A lone tryptophan sits on a strand in the middle of this site, surrounded by a neighboring strand, loops and the target's valine-rich tail. The target is a cupin domain-containing protein from Actinomycetes (possibly just one domain of it), and the binder is a 125-residue nanobody.

Target sequence: MYTVAQTGEDGPAAAVMHYLPGAKAPSHLHPGFELIYALSGELETDDGVYAAGSLLVMPPNSVHAPRSPKGCVGLVVWERPVQVV

Starting nanobody: QVQLVESGGGSVQAGGSLRLSCAASGSIFSIFTMGWFRQAPGKEREGVAALIIPFRSTYYANSVKGRFTVSLDNAKNTVYLQMNSLKPEDTALYYCAASLLPGTSSLKESYYQYWGQGTQVTVSA

Modelled complex:
Amino acid sequence: MYTVAQTGEDGPAAAVMHYLPGAKAPSHLHPGFELIYALSGELETDDGVYAAGSLLVMPPNSVHAPRSPKGCVGLVVWERPVQVV
Amino acid sequence: QVQLVESGGGSVQAGGSLRLSCAASGSIFSIFTMGWFRQAPGKEREGVAALIIPFRSTYYANSVKGRFTVSLDNAKNTVYLQMNSLKPEDTALYYCAASLLPGTSSLKESYYQYWGQGTQVTVSA
């Protein structure tokens, strides 16, 4: 478990995310921006399938439940902690 | 898969201290929150403490604030719960839990996808 950057209790923060095949995150709200840069594999959201080289930007107040049937690795930046809905 | 193994439980007299350990193994690089829960006999399981890893922030139940401290040894992939000034009311089965999300609702059970088997803490008057 590791963090690339962190500036305070409320963020922003960054990490490398490793989703194994079949991983599913619970539905959650983003109070701030969330950026996901896919390094390998594929990340699925309601908006599509994002392979290596894709940059996803989740704006404030957005909700998603990302999944990765084949697994993926990504760099993630959270402006703020998320909230399970 | 993520596997969580708790240790460090036992019996202690009121006023004493214990340190619980939770060793995480498997696909742990997707784990962004570690939490501690407890269940006393006849009661619902309740959140005790949580560490949100990317933000290095911690949350505690009001009943344990100032007495319990959650921490992480990232090199060992092990989370600790230091329990000081223990009271008989702290007697419970203590569970380690892990979540794929780094979020502020971290004392709720629904936040967590992976659970250990629990370790018993008994505090005598």

All structures and binding changes here are computed, and none are measured in the lab. Numbering is sequential along each chain rather than by an antibody scheme.

That tryptophan is the target's Trp78, and all three CDRs initially reach it, through the binder's Phe32, Pro54, Phe55 and Pro102. CDR1 also lies along the target's strand around His18, while CDR3 follows the tail from Pro81 to Val84.

Adding the CDR3 mutation tyrosine 111 to leucine should make binding tighter. Both side chains rest against the target's Val84, and a compact aliphatic group may fit that valine better than a phenol ring does. The binder's Leu101 also picks up the target's Ala25, and its Thr104 adds a hydrogen bond to the Val82 backbone. Leu111 is carried forward.

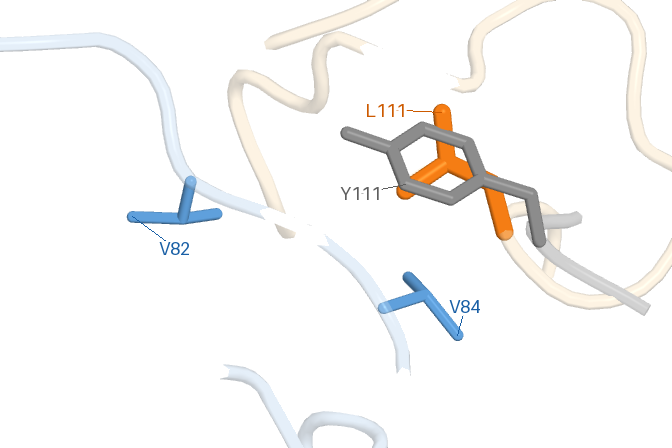
Tyrosine 111 to leucine near the target's Val82 and Val84, with the old side chain in gray, the new one in orange and target residues in blue. Here and below, any dashes link polar atoms that lie close in one sampled model; the text counts only contacts that most of the models share.

Next the binder is altered by serine 105 to arginine, also in CDR3, and its predicted grip stays about as it was. The serine has no steady partner, and the arginine only grazes the target's Gln83 and Val84. The extra length apparently finds little to hold, so the serine stays.

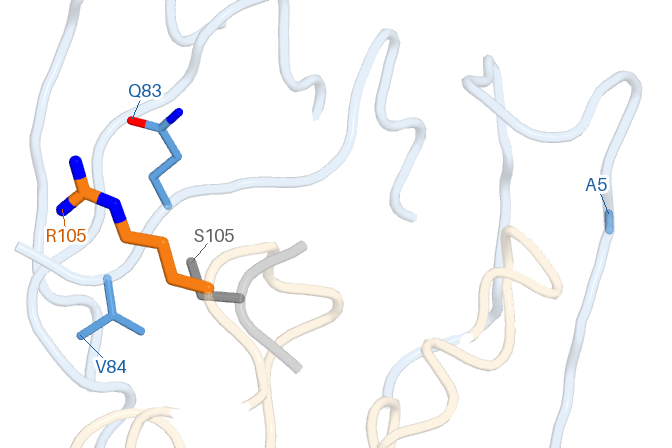
Serine 105 to arginine, with the target's Ala5, Gln83 and Val84.

With glycine 103 to serine, the modelled binder holds the target more firmly. The glycine only brushes the target's Val82, whereas serine sits against it and hydrogen bonds to its backbone. The binder's Ser105 now meets Val84 and bonds to its backbone too, although the extra bond from Thor104's loop position to Val82 goes. Serine probably helps by offering a hydroxyl to exposed backbone and by making CDR3 less floppy. It joins the best design so far.

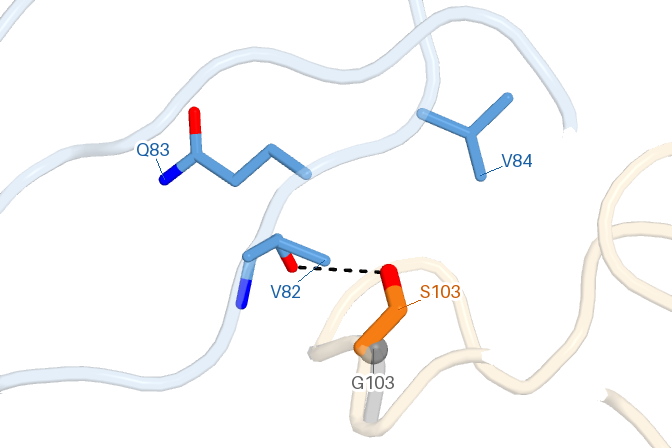
Glycine 103 to serine beside the target's Val82, Gln83 and Val84.

Serine 30 to aspartate in CDR1, compared with the best design so far, is predicted to reduce affinity. Aspartate still touches the target's His18 and Tyr19, but the serine's hydrogen bond to the His18 backbone disappears. A hydroxyl can donate a hydrogen bond and a carboxylate cannot, which may be the difference. Ser30 is retained.

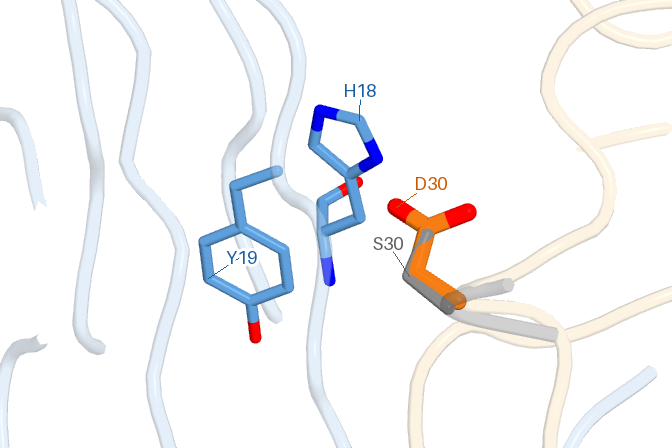
Serine 30 to aspartate next to the target's His18 and Tyr19.

One residue earlier, phenylalanine 29 to aspartate should make binding much weaker. The phenylalanine lies against the target's Tyr2, and without it the complex cannot be placed with confidence. There are thus no reliable new contacts to read, but losing a large hydrophobic ring is a plausible cause. The variant is dropped.

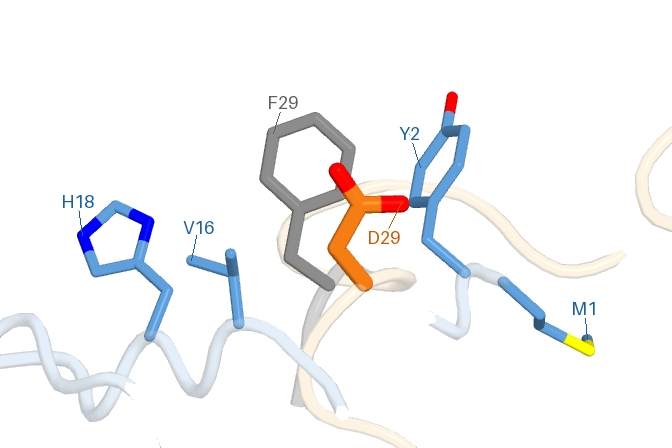
Phenylalanine 29 to aspartate, laid onto the earlier design's pose, with the target's Met1, Tyr2, Val16 and His18.

In CDR2, changing phenylalanine 55 to valine loosens the predicted grip. The ring spans the target's loop from Asp10 to Pro12, along with Ala13, Trp78, Arg80 and Pro81. Valine keeps a backbone hydrogen bond to Gln6 and touches only that residue, and the binder's Pro54 comes away from Trp78. Valine looks too short to fill this pocket, so Phe55 stays.

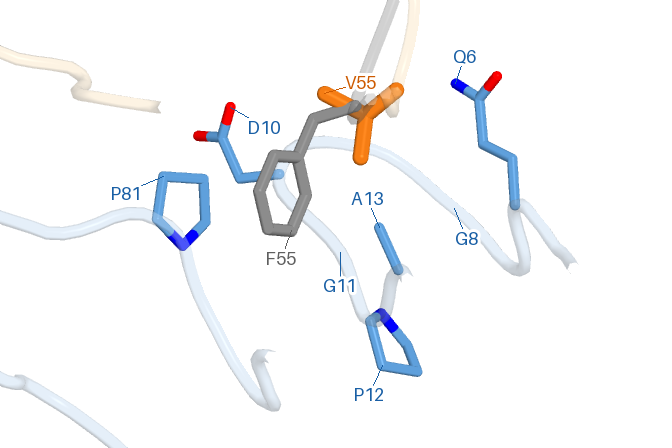
Phenylalanine 55 to valine, with the target's Gln6, Gly8, Asp10 to Ala13 and Pro81.

With serine 30 to phenylalanine, the binder is expected to hold the target less firmly. The ring touches the target's His18, Tyr19 and Leu20, and the binder's Leu100 gains Lys24 and Ala25, yet the hydrogen bond to the His18 backbone is gone again. Aspartate and phenylalanine share that loss, which suggests the small hydroxyl is worth more here than extra surface. The serine is kept.

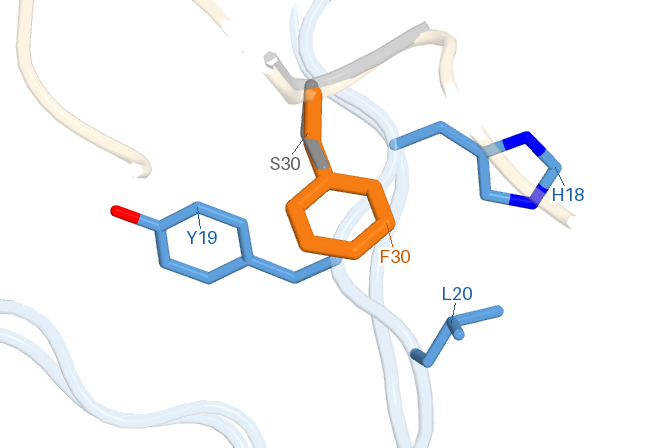
Serine 30 to phenylalanine beside the target's His18, Tyr19 and Leu20.

Serine 110 to asparagine in CDR3 is predicted to preserve affinity. Either residue only skims the target's Pro26 and Val84, so this exchange of small polar groups at the rim seems to matter little. The best design so far is unchanged.

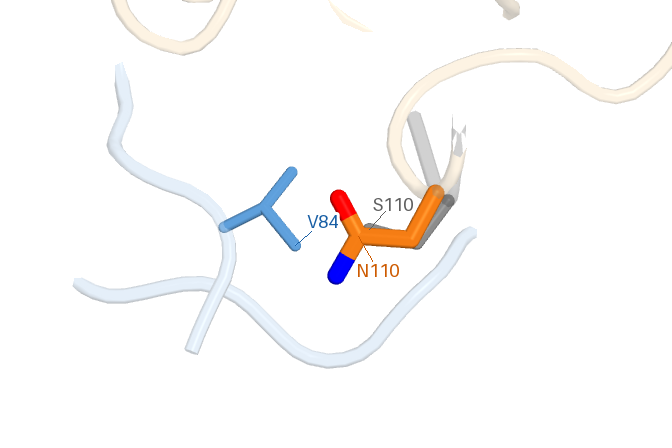
Serine 110 to asparagine near the target's Val84.

Putting phenylalanine 29 to serine into the binder should weaken binding greatly. As with aspartate, the ring that meets the target's Tyr2 is removed and no dependable pose emerges. Serine is neutral, so charge alone cannot explain both results. The likelier common cause is the missing ring, which may shape CDR1 as well as touch the target. Phe29 remains.

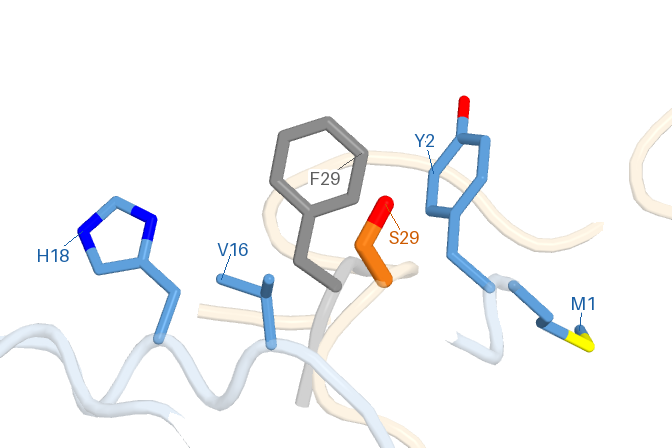
Phenylalanine 29 to serine, overlaid on the earlier design's pose, with the target's Met1, Tyr2, Val16 and His18.

When the binder is altered by threonine 33 to alanine, at the end of CDR1, its computed grip loosens sharply. The threonine has no steady target contact, yet the variant's placement becomes uncertain. Contacts do not explain this, though Thr33 may support the loops from within the nanobody. The mutation is discarded.

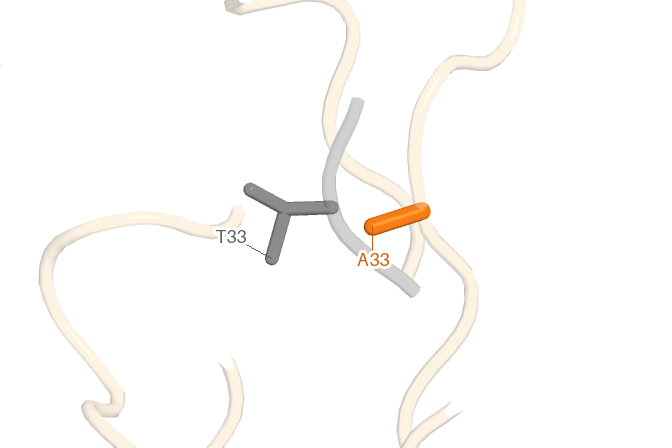
Threonine 33 to alanine, with no target residue close enough to be drawn.

With serine 105 to arginine, now in a design carrying Ser103, the binder is predicted to hold the target more firmly. Position 105 gives up its contact and backbone bond with the target's Val84 and lies against Gln83 instead. The binder's Ser103 takes over bonding to the Val84 backbone and Thr104 regains its extra bond to Val82, while Ser30 loses Tyr19 and Phe55 loses its bond to Gln6. The only difference from the earlier arginine variant is Ser103, which may position the loop so that the long side chain can be useful. Arg105 is carried forward.

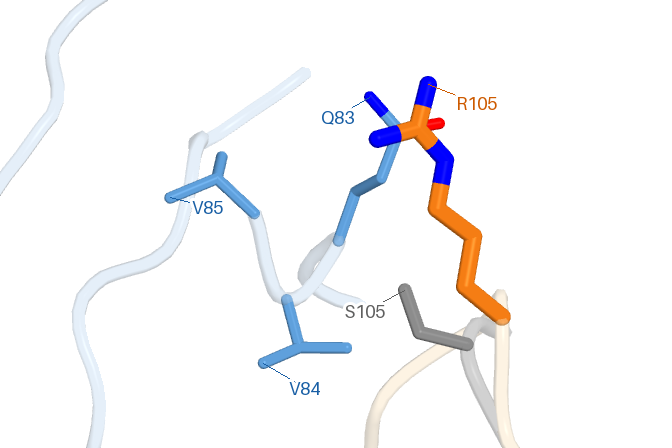
Serine 105 to arginine alongside the target's Gln83, Val84 and Val85.

Proline 102 to leucine in CDR3 is predicted to reduce affinity severely. The proline rests on the target's Trp78 and makes a backbone-to-backbone hydrogen bond with Val82, while the leucine variant has no trustworthy pose. Leucine is hydrophobic too, so what is missing is probably proline's compact ring and its restraint on the backbone. Pro102 stays.

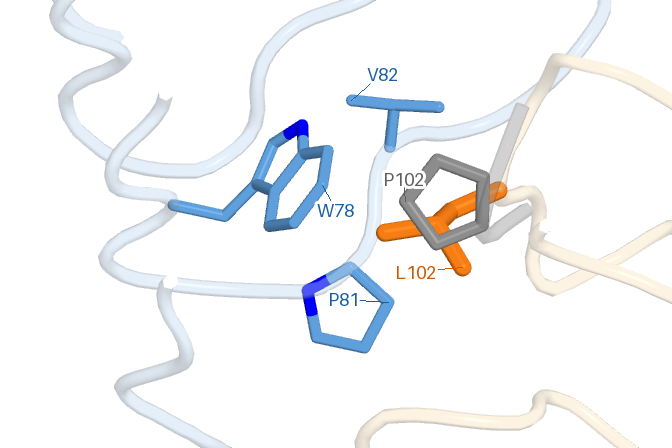
Proline 102 to leucine, laid onto the earlier design's pose, with the target's Trp78, Pro81 and Val82.

Changing leucine 111 back to tyrosine should make binding much weaker. Tyrosine still touches the target's Val84, and the binder's Ser57 gains a hydrogen bond to the Glu9 backbone, but Arg105 loses Gln83. The larger ring may disturb how CDR3 sits on the tail, although these small contact changes hardly account for the size of the drop. Leu111 is kept.

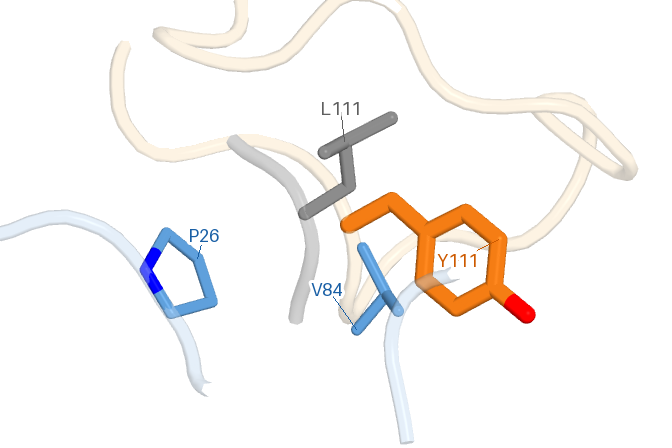
Leucine 111 to tyrosine near the target's Pro26 and Val84.

The binder is again altered by phenylalanine 55 to valine, this time with Arg105 present, and its predicted grip is greatly loosened. The ring's contacts with the target's Glu9 to Gly11, Ala13, Trp78, Arg80 and Pro81 give way to a faint touch on Gln6 and Gly8. The binder's Thr104 also loses its extra bond to Val82. The improved CDR3 apparently cannot make up for an empty pocket, and the variant is set aside.

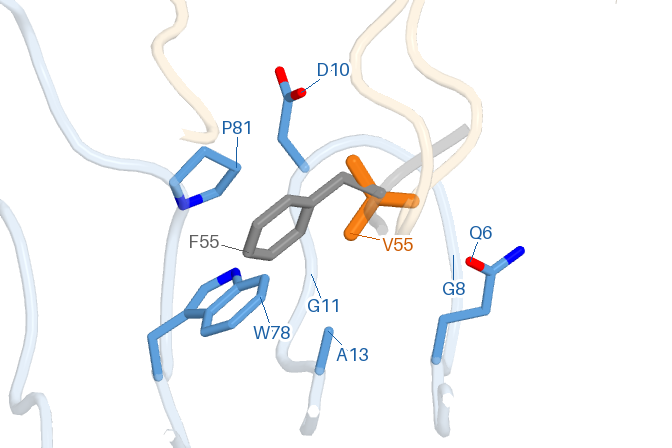
Phenylalanine 55 to valine, with the target's Gln6, Gly8, Asp10, Gly11, Ala13, Trp78 and Pro81.

With isoleucine 31 to alanine in CDR1, the binder is expected to hold the target more firmly. The isoleucine touches the target's Met1 in the starting design but has no steady partner by now, and neither does alanine. The one new contact is a hydrogen bond from the binder's Ser57 to the Glu9 backbone. Removing unused bulk may let the loops settle, but the contacts give no direct explanation. Ala31 enters the best design so far.

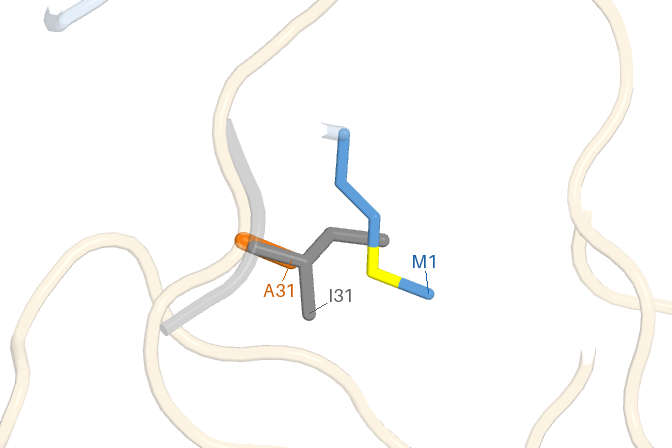
Isoleucine 31 to alanine near the target's Met1.

Phenylalanine 55 to leucine is predicted to cut affinity sharply. Here the phenylalanine covers the target's Glu9 to Ala13, Trp78, Arg80 and Pro81, and its backbone bonds to that of Glu9. Leucine keeps only Pro81. Taken with valine, this suggests the pocket needs a broad, flat ring and that hydrophobicity alone is not enough. Phe55 is retained.

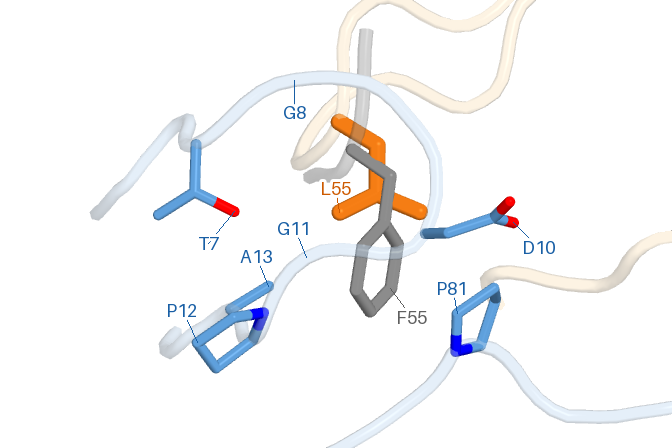
Phenylalanine 55 to leucine, with the target's Thr7, Gly8, Asp10 to Ala13 and Pro81.

Adding phenylalanine 32 to glycine in CDR1 should leave binding about the same. The ring's contacts with the target's Ala15, Met17 and Trp78 vanish, but the binder's Ala31 picks up Met17 and Trp78, and Gln113 reaches Pro26. Meanwhile Ser27 and Phe29 lose Leu20, and Ser30 loses Met17. The loop seems to compensate by rearranging, and with no net gain Phe32 stays.

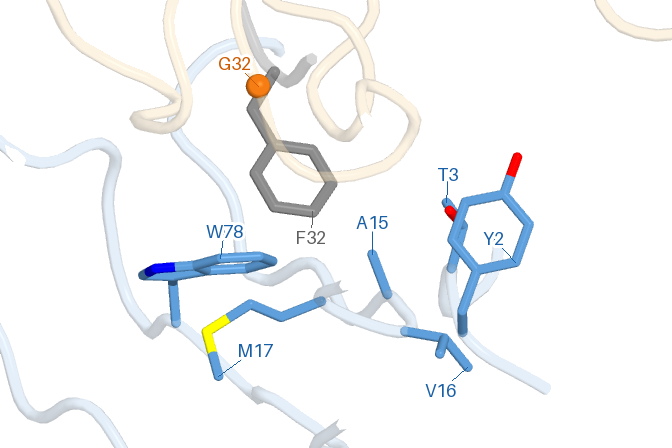
Phenylalanine 32 to glycine, with the target's Tyr2, Thr3, Ala15 to Met17 and Trp78.

Changing proline 54 to histidine in CDR2 loosens the modelled grip drastically. The proline sits on the target's Trp78, whereas histidine only grazes Val4 and the whole pose shifts. The binder's Phe32 gains Val4 and Ala13 and Phe55 gains Gln6, but Ser27 and Phe29 leave Leu20 and Ser30 loses its bond to the Val16 backbone. A larger, polar side chain probably cannot take proline's place against the tryptophan. The variant is dropped.

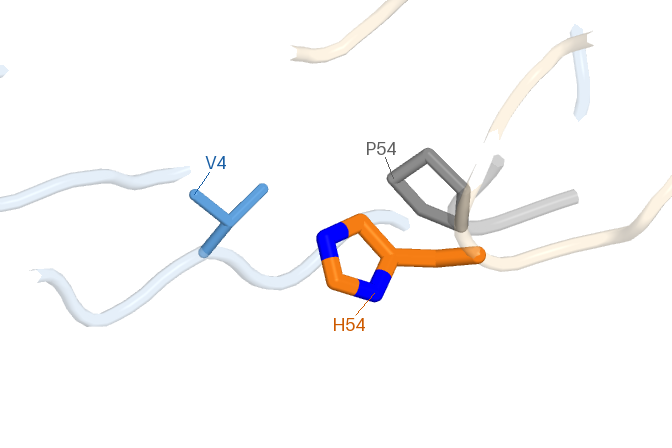
Proline 54 to histidine near the target's Val4, with the old binder laid onto the new pose.

The best design overall combines isoleucine 31 to alanine, glycine 103 to serine, serine 105 to arginine and tyrosine 111 to leucine. It is predicted to bind far better than the starting nanobody, with a confidently modelled interface.

Final nanobody: QVQLVESGGGSVQAGGSLRLSCAASGSIFSAFTMGWFRQAPGKEREGVAALIIPFRSTYYANSVKGRFTVSLDNAKNTVYLQMNSLKPEDTALYYCAASLLPSTRSLKESLYQYWGQGTQVTVSA

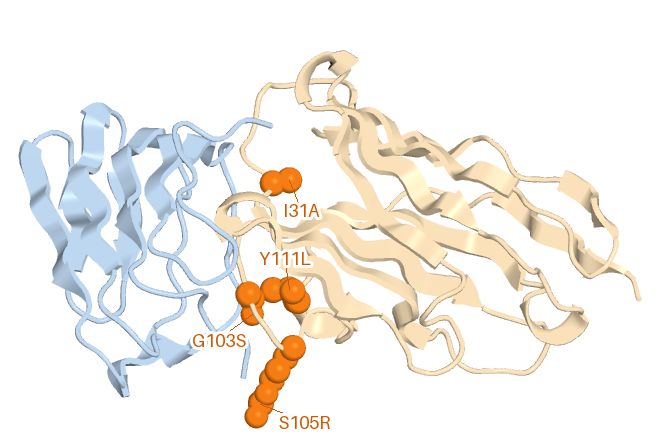
The whole final complex, with the target in pale blue, the binder in pale orange and the side chains that differ from the start as orange spheres.

For this target, the predictions favor covering Trp78 with the binder's compact prolines at 54 and 102, and filling the pocket between the target's Glu9 to Ala13 stretch and Pro81 with an aromatic ring at 55. In CDR1 they favor phenylalanine at 29, a small hydroxyl at 30 to bond with the target's strand backbone, alanine at 31 and threonine at 33. Along the target's tail, they favor serine at 103 for backbone hydrogen bonds, arginine at 105 against Gln83 once that serine is present, and leucine at 111 against Val84. Binder positions 32 and 110 tolerate the mutations tried. The changes to avoid, on these predictions, are valine or leucine at 55, small polar residues at 29, charge or bulk at 30, alanine at 33, tyrosine at 111 and larger residues in place of either proline.